Student: The target is a Mur ligase C-terminal domain-containing protein from Actinomycetota.

Target sequence: MGNFLAAYAMATKLGVDGKIAAGAVADFAGVNRRFELRGNDGGATFVDDYAHLPAEIAAVLRGVRAEGKQWKRVIAVFQPNRFHRMAVMSDTYRDAFVDADVVVVTDIYASGTERIEGVTGRLVVDAVRAAHPTARVEWREHRSDLVDFVARECGDGDLCISMGCGDIETFPDEVVARRRELSRGD

Starting minibinder: HLTEEELEELVEEALDLIAEYTYLMLQLIREEMAGNEKEQKKVKKKIRKVEKKFDKTIKKIRKDLQ

Tutor: Nothing here is measured in a laboratory; structures and outcomes alike are computed.

Student: In the first round, does changing the binder's glutamate 12 to glutamine improve recognition?

Tutor: Yes, predicted recognition improves, making this the template, our best design so far. Glu12, in the binder's first helix, has no lasting contact, and Gln12 only grazes the target's Arg62. That hardly explains the gain.

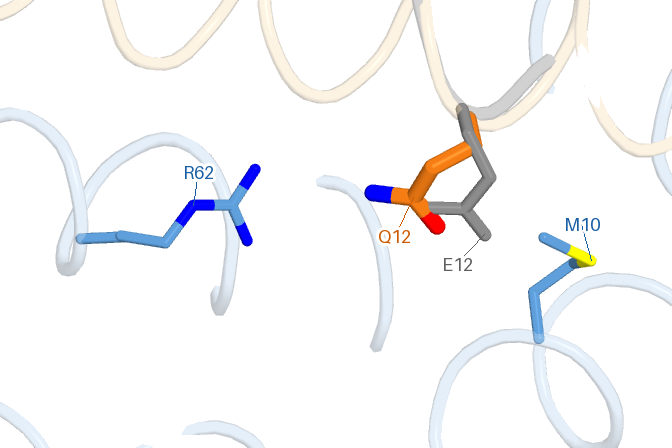
Glutamate 12 to glutamine near target Met10 and Arg62, with the old side chain gray, the new orange and target residues blue. The close-ups each come from a single predicted structure, whose polar contacts are dashed; the description keeps to bonds found in a majority of the models.

Student: How does leucine 26 to phenylalanine affect the bound state?

Tutor: It is predicted to be greatly destabilised. Leu26, also in the first helix, nestles against the target's Phe35, Val64 and Trp71. With phenylalanine, no reliable pose emerges, suggesting that this hydrophobic patch cannot accommodate a rigid ring.

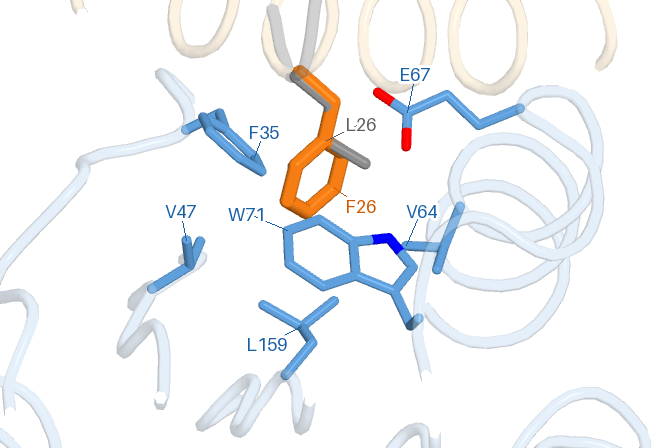
Leucine 26 to phenylalanine, with target Phe35, Val64, Trp71 and Leu159.

Student: What do alanine 19 to isoleucine and arginine 62 to glutamine do together?

Tutor: They loosen the modelled interaction. Ile19 keeps alanine's contacts with target Ala59 and Arg62 and adds Gly63. In the binder's second helix, Gln62 touches target Ala26 but loses arginine's hydrogen bond to its backbone. The binder shifts, perhaps pushed by isoleucine's bulk, though either substitution could be responsible.

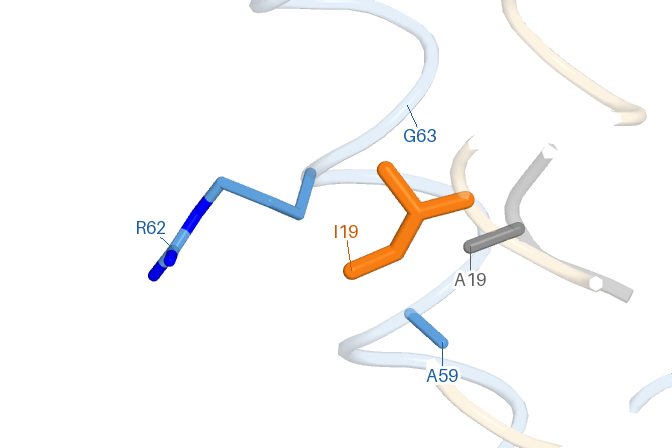
Alanine 19 to isoleucine, with target Ala59, Arg62 and Gly63.

Student: Rank tyrosine 21 to aspartate plus threonine 22 to histidine against the template.

Tutor: The template is predicted to bind far more strongly. Its Tyr21 skims target Arg34 and Phe35, while Thr22 fits against Phe35, Val60, Gly63 and Val64. The variant has no dependable pose. Histidine may crowd that snug site, or aspartate may be costly beside a hydrophobic surface.

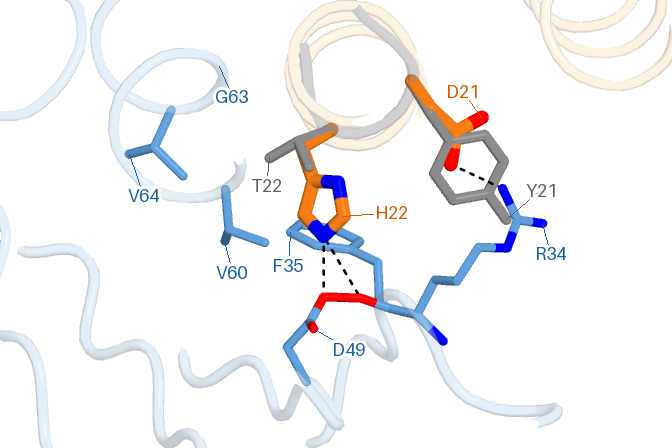
Tyrosine 21 to aspartate and threonine 22 to histidine, with target Arg34, Phe35, Val60, Gly63 and Val64.

Student: Would methionine 25 to asparagine with phenylalanine 54 to tyrosine help or hurt?

Tutor: Help, by prediction, and both enter the template. Asn25 lies against target Phe35, as methionine does. In the second helix, Phe54 touches target Ala29, whereas Tyr54 reaches Gly30 and Val31. The binder's Ile18 and Tyr21 also settle against Arg34, though Val11 and Leu15 lose some contacts. The more polar ring may suit this target loop, but the credit cannot be divided.

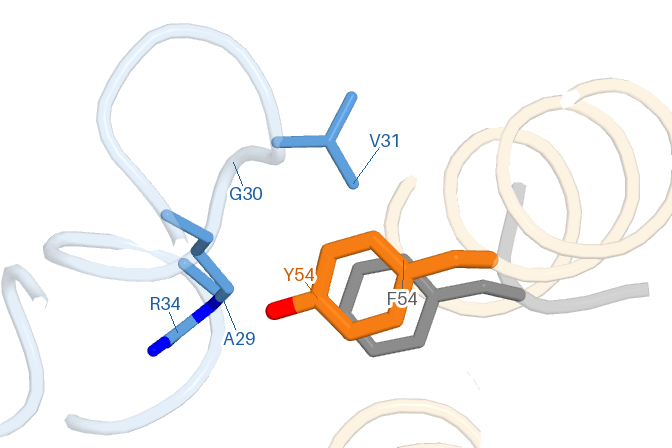
Phenylalanine 54 to tyrosine, with target Ala29, Gly30, Val31 and Arg34.

Student: Does isoleucine 61 to alanine improve recognition?

Tutor: No, predicted recognition worsens. Ile61 rests on the target's Ala22; alanine merely brushes Phe4, and the binder moves. A larger hydrophobic side chain seems necessary to reach that small helical residue.

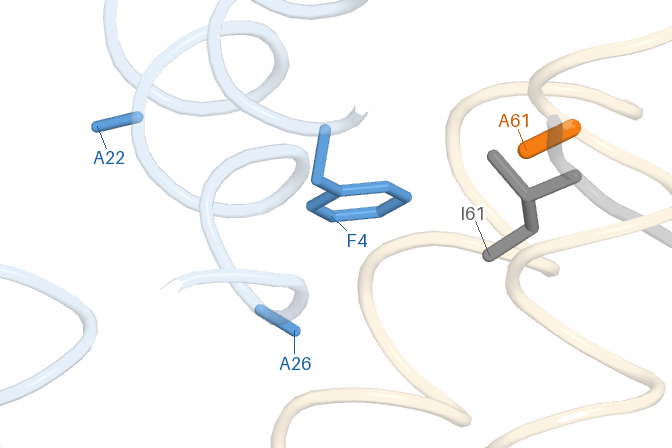
Isoleucine 61 to alanine, with target Phe4, Ala22 and Ala26.

Student: What is the impact of arginine 30 to alanine on the bound state?

Tutor: The computed complex is strongly destabilised. Arg30 forms a salt bridge with target Glu67, while alanine makes no stable contact. This charge pair probably anchors that end of the first helix.

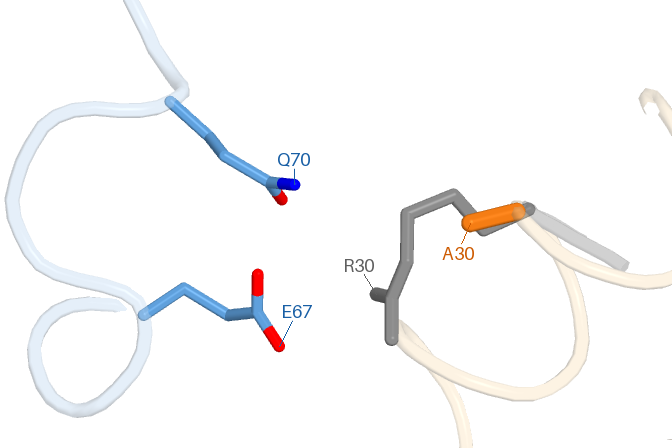
Arginine 30 to alanine, with target Glu67 and Gln70.

Student: What do arginine 62 to isoleucine and leucine 65 to tryptophan do?

Tutor: Nothing notable; the predicted interaction holds and the template stays. Ile62 gives up the hydrogen bond to target Ala26. In a shifted pose, Trp65 meets target Asn3, Tyr8 and Ala21, replacing leucine's contacts with Lys19 and Ala22. Either the hydrogen bond matters little or tryptophan compensates.

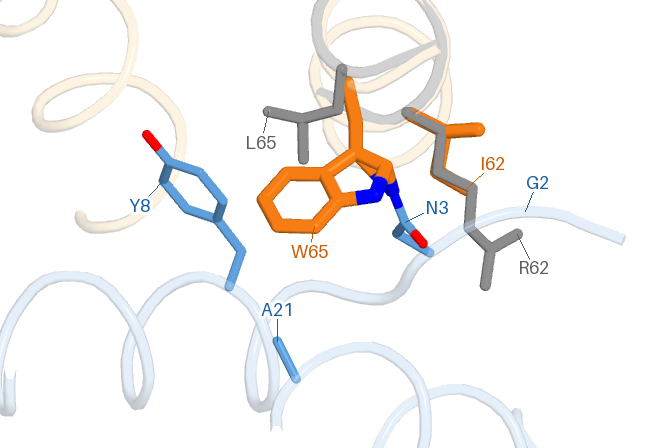
Arginine 62 to isoleucine and leucine 65 to tryptophan, with the old binder overlaid on the new pose, near target Asn3, Tyr8 and Ala21.

Student: Which binds more strongly, glutamate 51 to methionine or the template?

Tutor: The template, in the predictions. Glu51 leans on target Val31, which methionine scarcely reaches despite being more hydrophobic. Whether the lost contact or the lost charge matters is unclear.

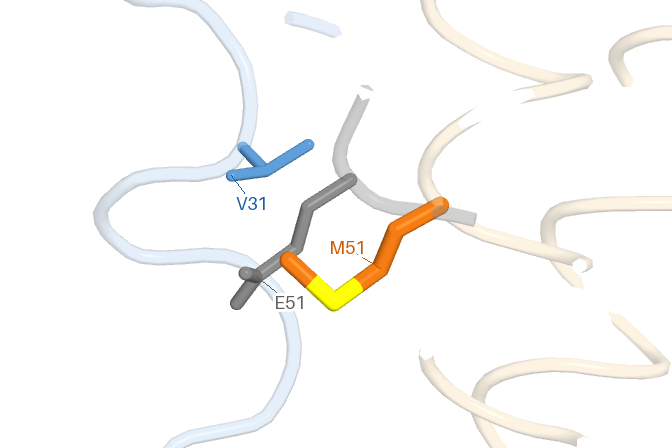
Glutamate 51 to methionine beside target Val31.

Student: Would leucine 65 to alanine help or hurt?

Tutor: Neither, really, in the model, so the template keeps leucine. Packing against target Lys19 and Ala22 gives way to a hydrogen bond between the backbones of Ala65 and target Asn3. Alongside the tryptophan result, this suggests a tolerant position at the binder's tip.

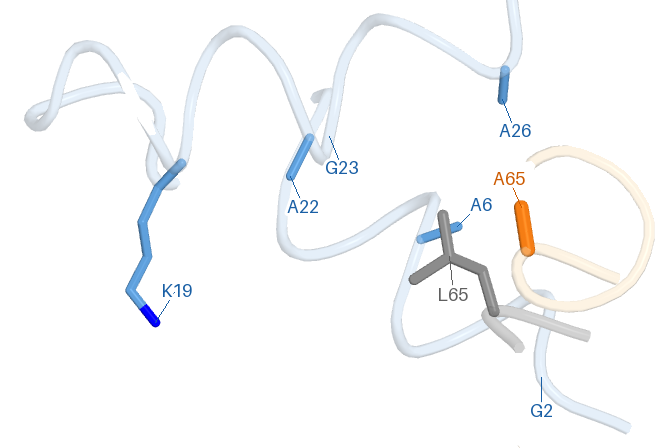
Leucine 65 to alanine, with target Gly2, Lys19 and Ala22.

Student: Does leucine 7 to phenylalanine, with glutamine 12 to glutamate, improve recognition?

Tutor: No, predicted recognition worsens sharply. Leu7 lies along target Lys19, a contact phenylalanine fails to keep. Glu12 grazes target Met1 instead of Asn3 and Arg62. Undoing the first round's gain plausibly contributes, but the ring's share is unknown.

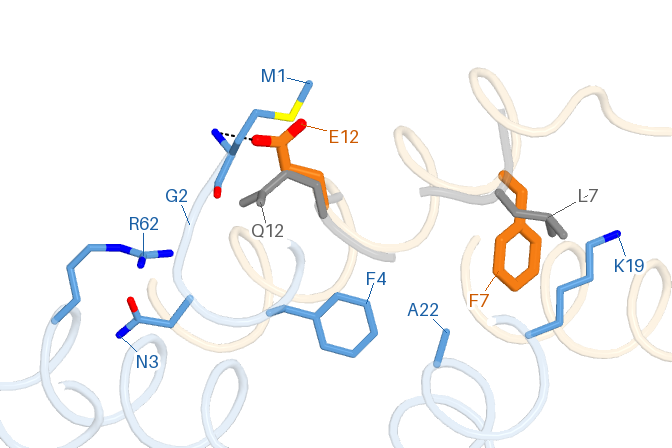
Leucine 7 to phenylalanine and glutamine 12 to glutamate, with target Met1, Asn3, Lys19 and Arg62.

Student: How do aspartate 16 to glutamate and tyrosine 54 to phenylalanine affect the bound state?

Tutor: It is markedly destabilised in the model. Asp16 forms a salt bridge with target Arg62, which the longer glutamate hardly touches. Phe54 returns from target Gly30 and Val31 to Ala29, and the binder's Ile18 loses Arg34. Both salt-bridge geometry and the hydroxyl may matter.

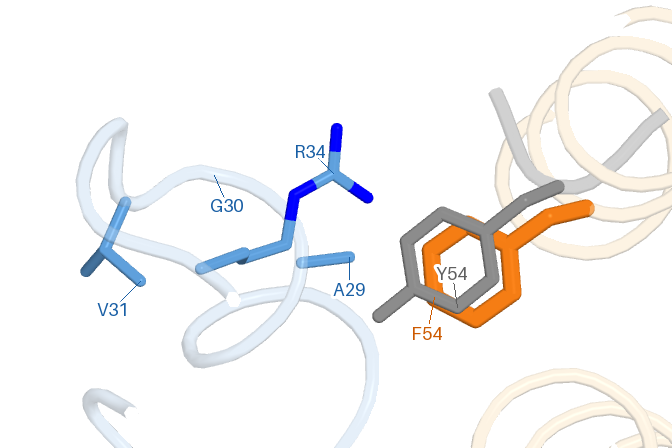
Tyrosine 54 to phenylalanine, with target Ala29, Gly30, Val31 and Arg34.

Student: Say what leucine 7 to glutamine and leucine 26 to tyrosine do to the interaction.

Tutor: They are expected to loosen it severely. In the template, Leu7 contacts target Lys19, and Leu26 contacts Phe35, Val64 and Leu159; the variant finds no convincing pose. Since phenylalanine at 26 does similar damage alone, tyrosine is the likelier cause, though Gln7 may contribute.

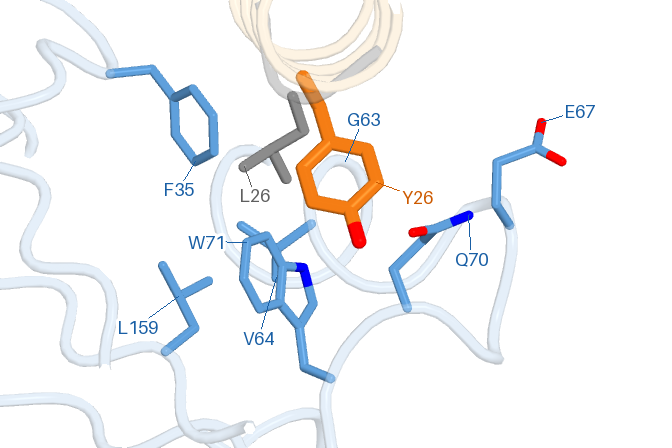
Leucine 26 to tyrosine, with target Phe35, Val64, Trp71 and Leu159.

Student: Rank valine 11 to aspartate plus asparagine 25 to threonine against the template.

Tutor: The template has the stronger predicted binding. Val11 only skims target Val25, whereas Asp11 contacts Asn3 and Phe4, hydrogen bonding to the latter's backbone. Thr25 still touches target Phe35, but the binder shifts, pulling its Ile29 off Phe35 and Tyr23 off Gly63. The new bond may come at the expense of packing elsewhere, though neither substitution is isolated.

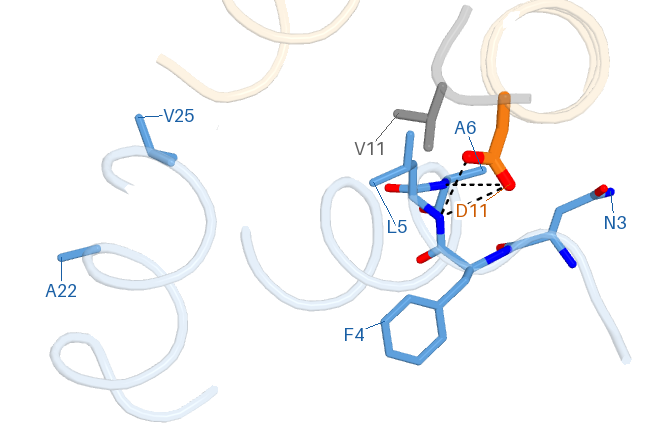
Valine 11 to aspartate, with target Asn3, Phe4 and Val25.

Student: Would tyrosine 23 to serine help or hurt?

Tutor: It is predicted to help, and joins the template. Tyr23 lies across target Gly63, Ala66 and Glu67. Serine gives up Ala66, keeps the others and hydrogen bonds to Glu67's backbone. A small polar side chain seems to fit this helix surface better.

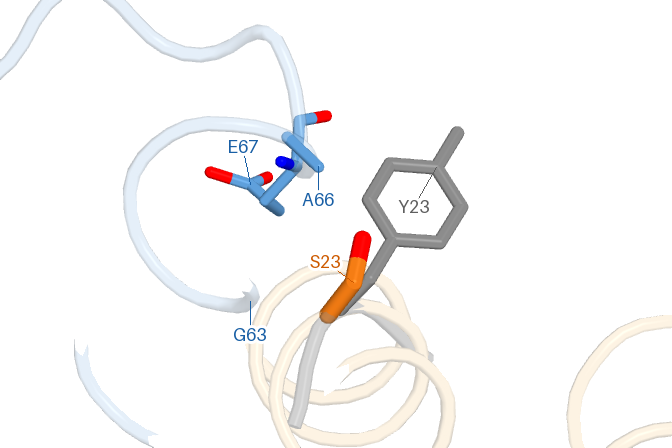
Tyrosine 23 to serine, with target Gly63, Ala66 and Glu67.

Student: Which design is best overall?

Tutor: That one, carrying Gln12, Ser23, Asn25 and Tyr54. Its modelled interface is confident, and its predicted binding is far better than the starting design's.

Final sequence: HLTEEELEELVQEALDLIAEYTSLNLQLIREEMAGNEKEQKKVKKKIRKVEKKYDKTIKKIRKDLQ

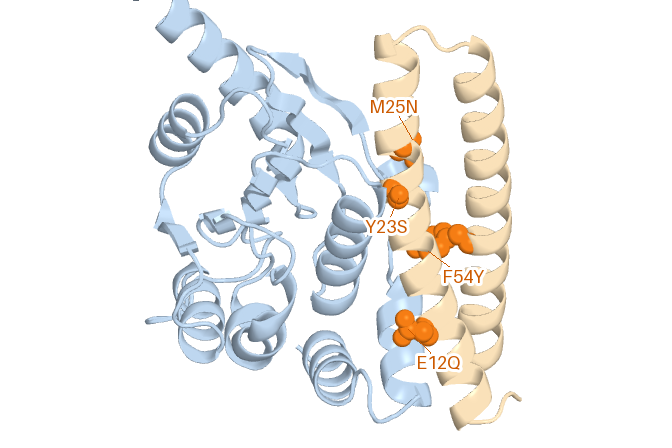
The final complex, with the target pale blue, the binder pale orange and the changed side chains as orange spheres.

Student: What does this target want from a binder?

Tutor: The predictions favor a first helix that sets Ile18, Thr22 and Leu26 against the hydrophobic surface around target Phe35, Val60 and Val64. Flanking them, binder Arg30 pairs with target Glu67, and binder Asp16 with target Arg62. They also favor small, polar Ser23 and neutral Gln12. On the second helix, they favor hydrophobic reach from Ile61 and keeping Glu51, while position 65 is flexible. Tyr54 and Asn25 are supported as a pair.

They argue against aromatic rings at 26 and alanine at 30 or 61. Evidence from paired substitutions also cautions against extra bulk at 19 or 22, aspartate at 11 or 21, glutamate at 16, and replacing Leu7.